Interviewer: The target is bacterial serine acetyltransferase: MSIFQDYSVNVDPKSRLIMILYRSGNLLYRKRKKISPLPYYLFQVFYRVLVEWVFCVELPLKTRVGKRLSIYHGFGLVVNPKVTLGNNIKLRNGVVIGNNGKSKTGSPVIEDNVDIGANAVVIGEITIGYNTKIGAGTVVTKTIESNKVVVSGKVRIL

The starting minibinder is: SHKEARMKRLKKELKKAIKEFLKEPKDFFKAQFGGGGASPDEIMAAAMKVIAAAFRMADIQEEMNN

Modelled complex:
């Protein structure tokens, strides 16, 4: 069942609801030109109010998302509509994935099995290679090879 | 003609489906934020009604295109 494809990889009821709503709205988006844009626009209003304004999660209905997206907590998650998320991605609260500016650069491509820690920032026309893990609070502005672990600098005690 | 009668029926069904869709978010928000203590399962069920209403509108419009 396409709209339930993320159910088993999310245990939190809010994350399950967000993903079911995203998959439903994304389906309406993909069929809007073949069928009609009306169901998509009406659903988008509901989705924006509940998911973006109340839950404070920005996962646009037109964003490309592969199978089995996991969202942990989700509050403050921001994904640009032109981002591509692969399969088996893990995202957490406060994560930002976007471009450097509106019209001048592309957006990140996040390959399969990438795990992004809370409050990490991934910005630019860059690729995060498959099976890479990005540590919490890390700011990534360069393409990262596959199978890497990326962390911020060590805490300094002064 | 048969095609004209069919289209008139589908337009009437679409107007009804739009009204149903507009009601479902109101009921969802009552369940989500009402004082009744709705469970996560009840909130999900209310959300599924919103989704079903949206898909019903899409189904009617697909039939209108055929």
């Amino acid at each position: 069942m396409s709209i339930f494809q993320d159910y088993s990889v999310n245990v939190d009821p809010k994350s399950r609801l967000i993903m079911i709503l995203y998959r439903s709205g994304n389906l309406l988006y993909r069929k809007r030109k073949k069928i009609s844009p009306l169901p998509y626009y009406l659903f988008q209003v509901f989705y924006r109010v509940l998911v973006e304004w109340v839950f404070c999660v920005e996962l646009p209905l037109k964003t490309r998302v592969g199978k089995r997206l996991s969202i942990y907590h989700g509050f403050g998650l921001v994904v640009n509509p032109k981002v591509t998320l692969g399969n088996n991605i893990k995202l957490r609260n406060g994560v930002v994935i976007g471009n450097n500016g509106k019209s001048k650069t592309g957006s990140p491509v996040i390959e399969d099995n990438v795990d992004i820690g809370a409050n990490a920032v991934v910005i630019g026309e860059i690729t995060i290679g498959y099976n890479t893990k990005i540590g919490a609070g890390t700011v990534v502005t360069k393409t990262i090879e596959s199978n890497k672990v990326v962390v911020s600098g060590k805490v300094r005690i002064l | 003609s048969h095609k004209e009668a069919r289209m008139k029926r589908l337009k009437k069904e679409l107007k009804k489906a739009i009204k149903e869709f507009l009601k479902e978010p109101k009921d969802f928000f009552k369940a989500q934020f009402g004082g009744g203590g709705a469970s996560p399962d009840e909130i999900m069920a209310a959300a599924m009604k919103v989704i079903a209403a949206a898909f019903r509108m899409a189904d009617i419009q697909e039939e209108m295109n055929n």

Designer: All structures and outcomes here are computed predictions, not measurements.

Interviewer: With the starting binder as the reference, take A47V+A54L. In its second helix, Ala47 grazes target Leu17 and Ala54 meets target Phe43. Does this mutant bind better?

Designer: No, it is predicted to bind far worse. The new side chains add target Leu21 and Leu42, but in the binder's first helix, Phe28 and Phe29 both lose target Phe46. Extra bulk on one helix may lift the other away.

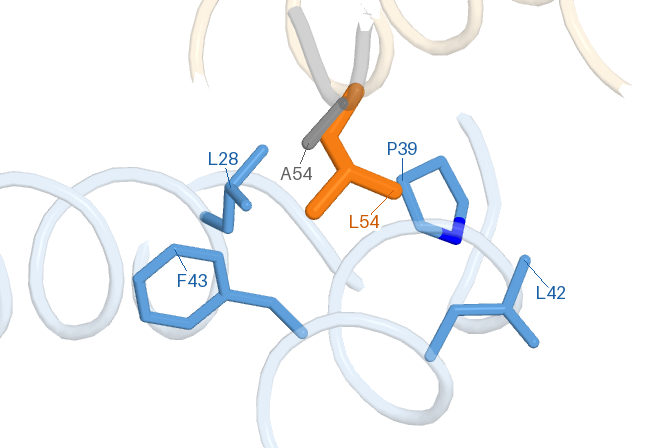
A54L near target Leu42 and Phe43, with the old side chain gray, the new one orange and target residues blue. Throughout, dashed lines are the polar contacts of just the one model drawn; the text goes by what most predictions agree on, which may be fewer bonds.

Interviewer: In F33W+I51L, the old phenylalanine touches target Val54, and the isoleucine target Leu21, Ser24 and Phe43. Which way does affinity shift?

Designer: Sharply downward, in the prediction. The tryptophan finds no stable contact, and the leucine misses target Leu21. Both remain hydrophobic, so shape probably matters, though either could be responsible.

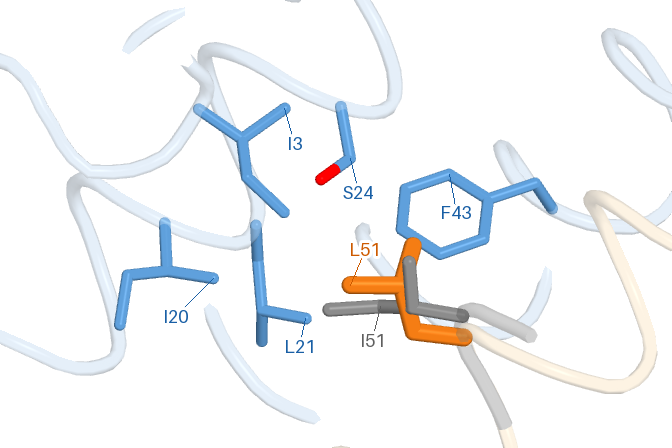
I51L near target Leu21, Ser24 and Phe43.

Interviewer: Consider F21M+F33M+A54E+A58L. On the target, these positions respectively contact Leu42 and Phe43; Val54; Phe43; and Pro39. Is it better, worse or the same?

Designer: Worse, as modelled. Binder Met21 loses target Phe43 and binder Met33 loses target Val54, while positions 54 and 58 both reach target Leu28. Losing aromatic rings and placing a charge among hydrophobic residues may outweigh the added contacts.

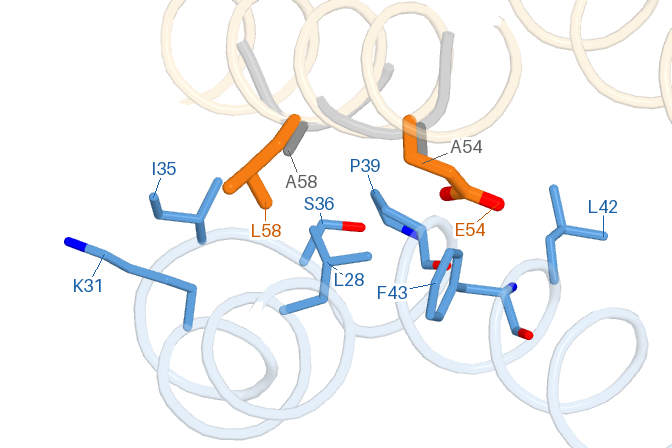
A58L and A54E near target Leu28, Pro39 and Phe43.

Interviewer: F29I+A47F+F55W+N65A changes contacts with target Phe46, Val49 and Leu50 at binder position 29, a faint one with Leu17 at 47, and those with Ser24, Leu27 and Leu28 at 55. Binder Asn65 hydrogen-bonds to the target backbone at Lys34 and Ile35. Is this predicted to be the better binder?

Designer: No, predicted far worse. The binder cannot be placed reliably, so there are no new contacts to interpret or to single out a cause.

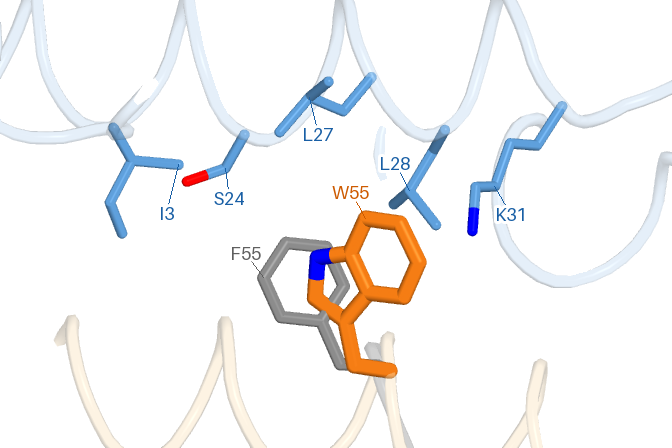
F55W near target Ser24, Leu27 and Leu28.

Interviewer: F33W+F55L replaces one ring lying against target Val54 and another against target Ser24, Leu27 and Leu28. Does binding improve?

Designer: No, predicted binding is worse. Tryptophan keeps target Val54 this time, the leucine keeps only target Leu28, and binder Phe29 loses target Leu50. The larger ring may disturb its neighbours in the first helix.

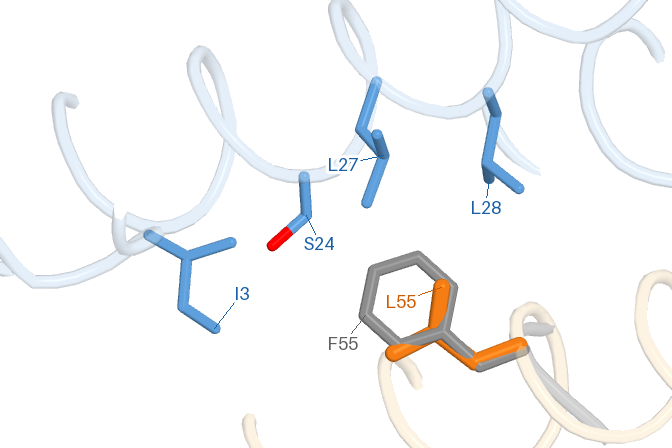
F55L near target Ser24, Leu27 and Leu28.

Interviewer: A54M+A58W replaces alanines facing target Phe43 and Pro39. In which direction does affinity move?

Designer: Computed affinity drops steeply. Both new side chains reach target Leu28, but binder Phe55 loses it, and binder Ile51 and Phe55 both lose target Ser24. The newcomers seem to crowd out existing packing.

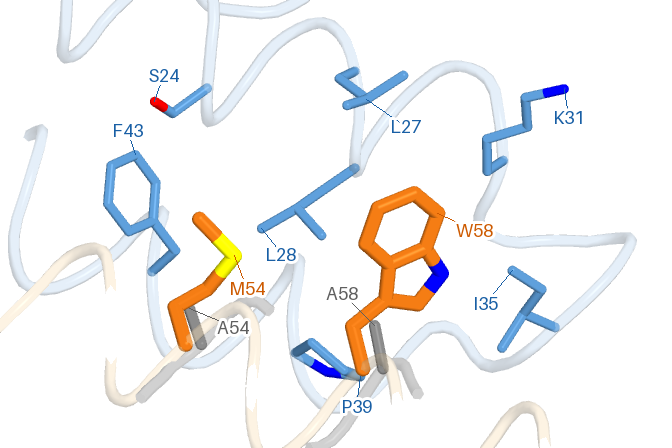
A58W and A54M near target Leu27, Leu28, Ile35 and Phe43.

Interviewer: In F21Q+F33Y+V50F+Q61Y, the first three positions cover target Leu42, Phe43, Val54 and Phe46. Binder Gln61 hydrogen-bonds to target Ser36 and lies against Leu38 and Pro39 beside it. Better, worse or the same?

Designer: Predicted worse. Binder Gln21 loses target Phe43, binder Tyr33 only skims target Val54, and the hydrogen bond goes. The new rings at 50 and 61 add target Phe43 and Ile35, apparently without making up for those losses.

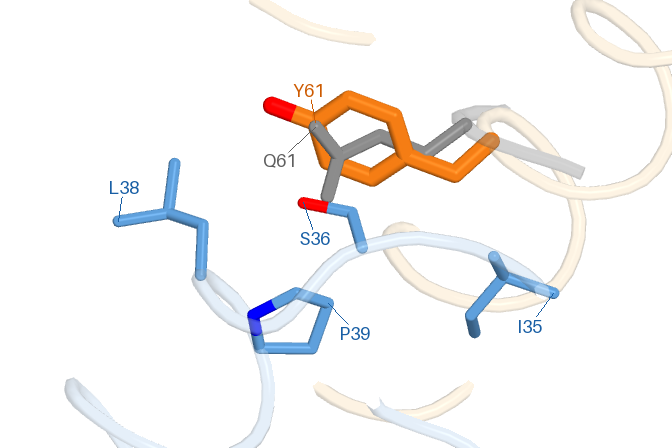
Q61Y near target Ile35, Ser36, Leu38 and Pro39.

Interviewer: Take Q32L+E42Q+F55N+Q61L. Binder Gln32 brushes the target's own Phe55, and binder Glu42 has no lasting contact. Position 55 covers target Ser24, Leu27 and Leu28, and 61 bonds to target Ser36. Is this the better binder?

Designer: Yes, predicted better, and it becomes the reference. Binder Leu61 gives up the hydrogen bond but stays against target Ser36, Leu38 and Pro39. Binder Leu32 and Asn55 merely graze target Leu50 and Leu28, respectively. These contacts don't explain the gain, and no replacement can claim it alone.

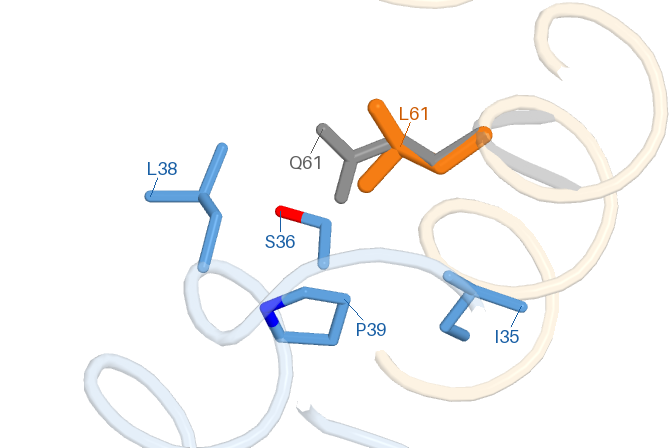
Q61L near target Ser36, Leu38 and Pro39.

Interviewer: For L32F+F33Y+I51V+E62P, the respective target partners are Leu50, lightly; Val54; Leu21, Ser24 and Phe43; and Ile35. Does it bind better?

Designer: No, far worse in the prediction. Binder Phe32 reaches target Val54 and Phe55, but the tyrosine hardly meets Val54 and the valine loses target Leu21. Binder Asn65 also loses its bond to target Ile35, perhaps because proline distorts the helix just before it.

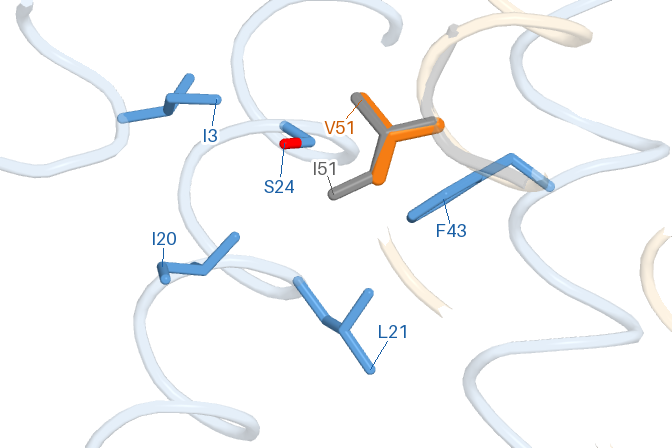
I51V near target Leu21, Ser24 and Phe43.

Interviewer: F21A+A58D replaces a ring against target Leu42 and Phe43 and a methyl against target Pro39. Where does affinity go?

Designer: It is expected to fall a long way. No dependable binding arrangement emerges, so I can only infer that removing the ring, burying a charge, or both are costly.

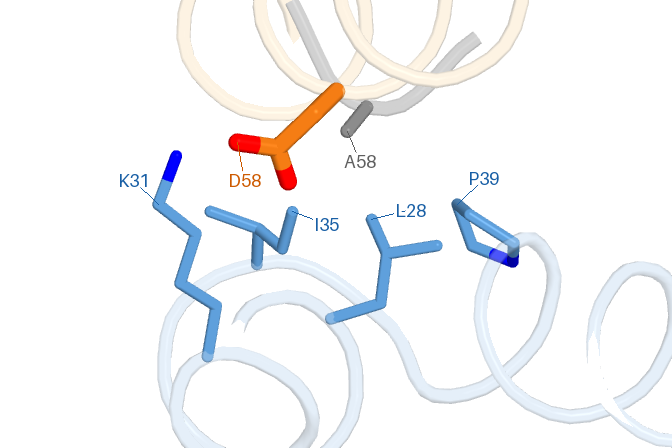
A58D laid onto the reference's pose, near target Leu28, Ile35 and Pro39.

Interviewer: In I43T+L61V, the isoleucine skims target Leu17, and the leucine rests on target Ser36, Leu38 and Pro39. How does it compare with the reference?

Designer: Far worse, as computed. Threonine keeps the light contact, while valine meets target Ile35 and Ser36 but loses Leu38 and Pro39. Its shorter reach may matter, and both replacements favor a helix less than the residues they replace.

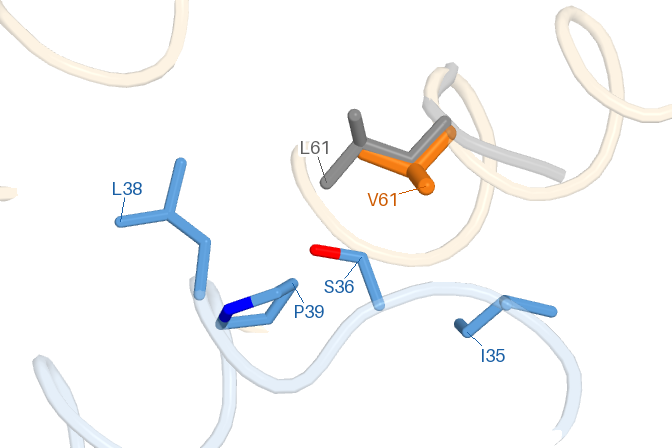
L61V near target Ile35, Ser36, Leu38 and Pro39.

Interviewer: With I18K+E62Q, the old isoleucine just reaches target Leu38, and the glutamate lies against target Ile35. Is this predicted to be better?

Designer: No, predicted comparable, so the reference stays. Both contacts persist, suggesting that these peripheral positions tolerate a change of charge.

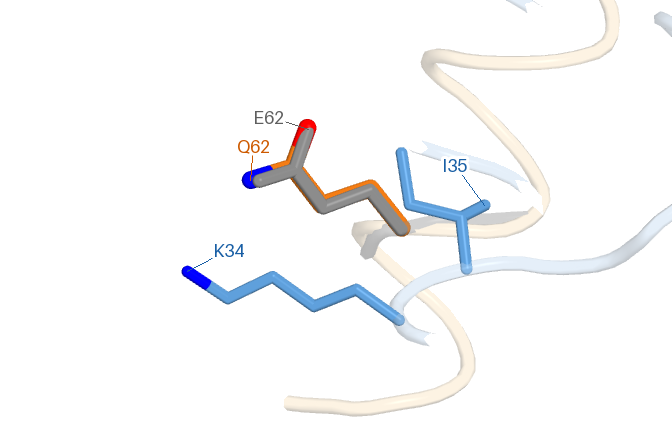
E62Q near target Lys34 and Ile35.

Interviewer: In L22F+P25V, the leucine has no regular target partner, and the proline sits against target Phe46. Does binding improve?

Designer: Yes, predicted binding goes up, and this becomes the reference. Valine keeps target Phe46, and the phenylalanine brushes target Leu42. With so little change in contacts, one possibility is that replacing proline steadies the first helix by restoring a backbone hydrogen bond donor.

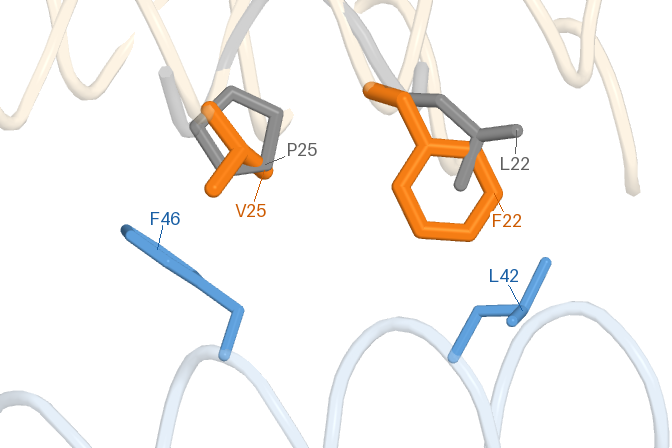
P25V and L22F near target Leu42 and Phe46.

Interviewer: Consider L32Y+K49R+L61Q+E63Q. Binder Leu32 grazes target Leu50, position 61 covers target Ser36, Leu38 and Pro39, and the others make no consistent contact. Which way does affinity shift?

Designer: Neither way; predicted affinity is about unchanged, and the reference stays. The tyrosine meets target Phe55, binder Gln61 regains its bond to target Ser36, and 49 and 63 remain free. Glutamine and leucine seem similarly suitable at 61.

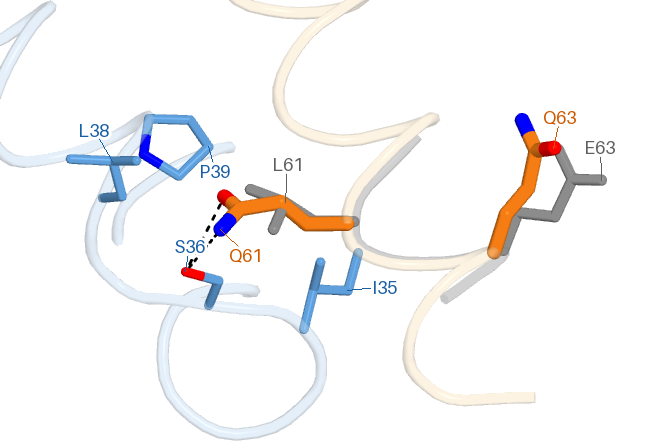
L61Q and E63Q, with target Ser36, Leu38 and Pro39.

Interviewer: F22L+Q42E+N55F+L61Q restores starting residues. At present, positions 22 and 55 skim target Leu42 and Leu28, 42 has no partner, and 61 covers target Ser36, Leu38 and Pro39. Better, worse or the same?

Designer: About the same in the prediction, so the reference holds. Position 22 loses its contact, binder Phe55 regains target Ser24, Leu27 and Leu28, and the bond to target Ser36 returns. This mutant differs from the start only by P25V+Q32L, which suggests that pair suffices for the gain so far.

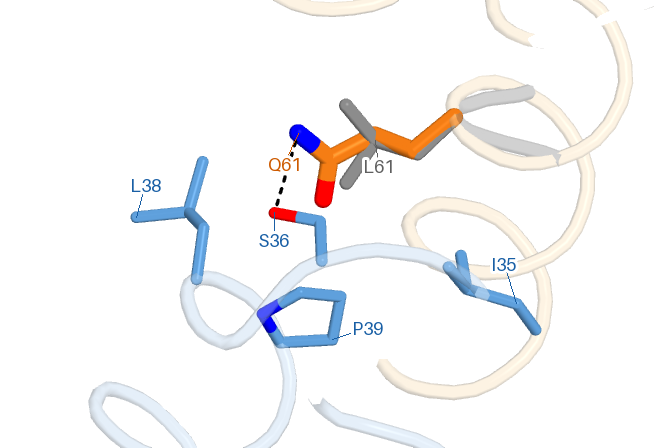
L61Q near target Ile35, Ser36, Leu38 and Pro39.

Interviewer: In L32M+A54V, both old residues make glancing contacts, the leucine with target Leu50 and the alanine with target Leu28, Pro39 and Phe43. Is this the better binder?

Designer: No, predicted comparable, and it isn't kept. Those contacts become firmer and the methionine adds target Phe55, but binder Phe21 loses target Phe43. The gains and the loss may cancel.

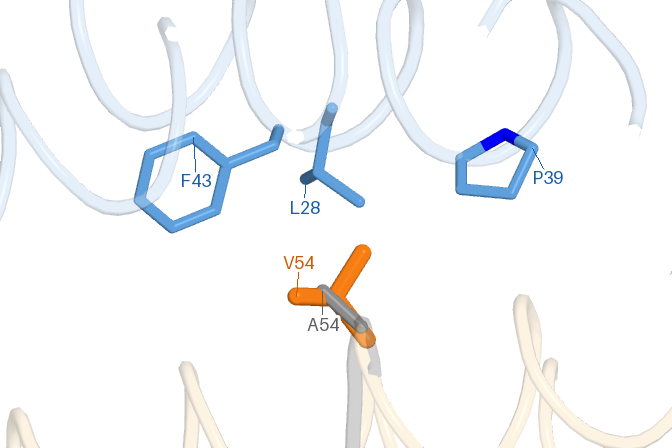
A54V near target Leu28, Pro39 and Phe43.

Interviewer: For M44S+A47L+A58G+L61F, the respective target partners are Arg16, Leu17 and Ile20; Leu17 and Leu21, faintly; Pro39; and Ser36, Leu38 and Pro39. Does it bind better?

Designer: No, modelled binding is far worse. The binder sits differently, with its Ser44 out of contact, its Leu47 on target Phe55, and positions 58 and 61 near target Phe4. Losing the methionine's packing may contribute, but the rearrangement obscures individual effects.

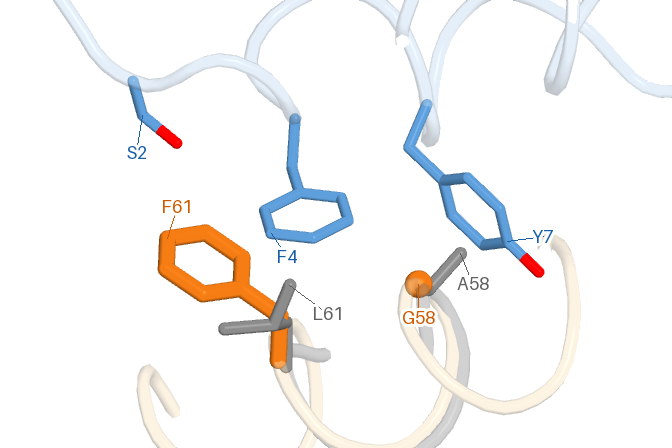
L61F and A58G near target Ser2, Phe4 and Tyr7, with the old binder laid onto the new pose.

Interviewer: In F29I+F33S+P40K+L61K, the two rings cover target Phe46, Val49, Leu50 and Val54, the proline target Pro13, and the leucine target Ser36, Leu38 and Pro39. Where does affinity move?

Designer: Far downward, by prediction. Positions 29 and 33 both disengage. Binder Lys40 keeps target Pro13, while binder Lys61 keeps only target Ser36. Lost hydrophobic coverage at both ends of the site is the likely cause.

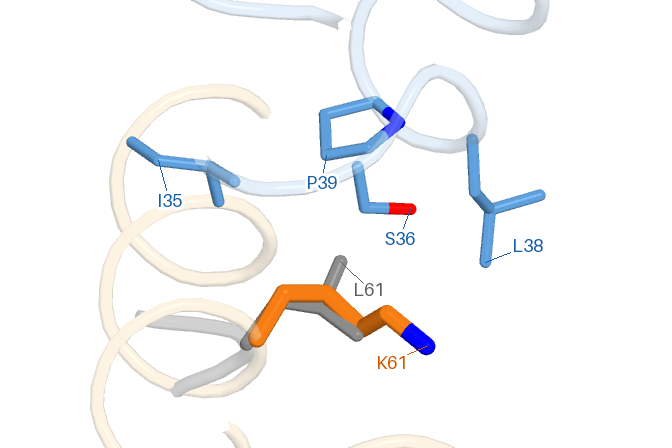
L61K near target Ser36, Leu38 and Pro39.

Interviewer: Which design is best overall?

Designer: The one carrying L22F+P25V+Q32L+E42Q+F55N+Q61L, predicted to be far better than the start, with a confidently modelled interface: SHKEARMKRLKKELKKAIKEFFKEVKDFFKALFGGGGASPDQIMAAAMKVIAAANRMADILEEMNN

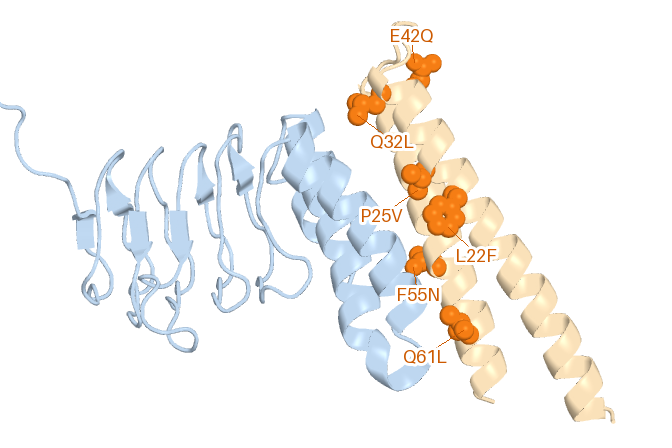
The final complex, with the target pale blue, the binder pale orange and side chains that differ from the start as orange spheres.

Interviewer: What does this target want from a binder?

Designer: The predictions favor closely fitted hydrophobic side chains. On the binder's first helix, that means phenylalanines at 21, 28, 29 and 33, covering the target from Leu42 and Phe43 through Phe46 and Leu50 to Val54. They also favor valine at 25 together with leucine at 32, where methionine or tyrosine seems acceptable too.

On the second helix, binder Met44 covers target Arg16, Leu17 and Ile20, and binder Ile51 reaches target Leu21, which leucine and valine miss. Binder Pro40, Met48, Val50 and Met57 add nonpolar contacts. Leucine or glutamine suits position 61, against target Ser36, Leu38 and Pro39, and binder Asn65 bonds to the target backbone. Position 55 appears not to need its ring.

The predictions favor small residues at binder positions 47, 54 and 58, with valine tolerated at 54. They argue against bulk or charge there, against proline at 62, and against replacing the rings at 21, 29 and 33. Because the replacements all come in groups, each single-position preference remains an inference.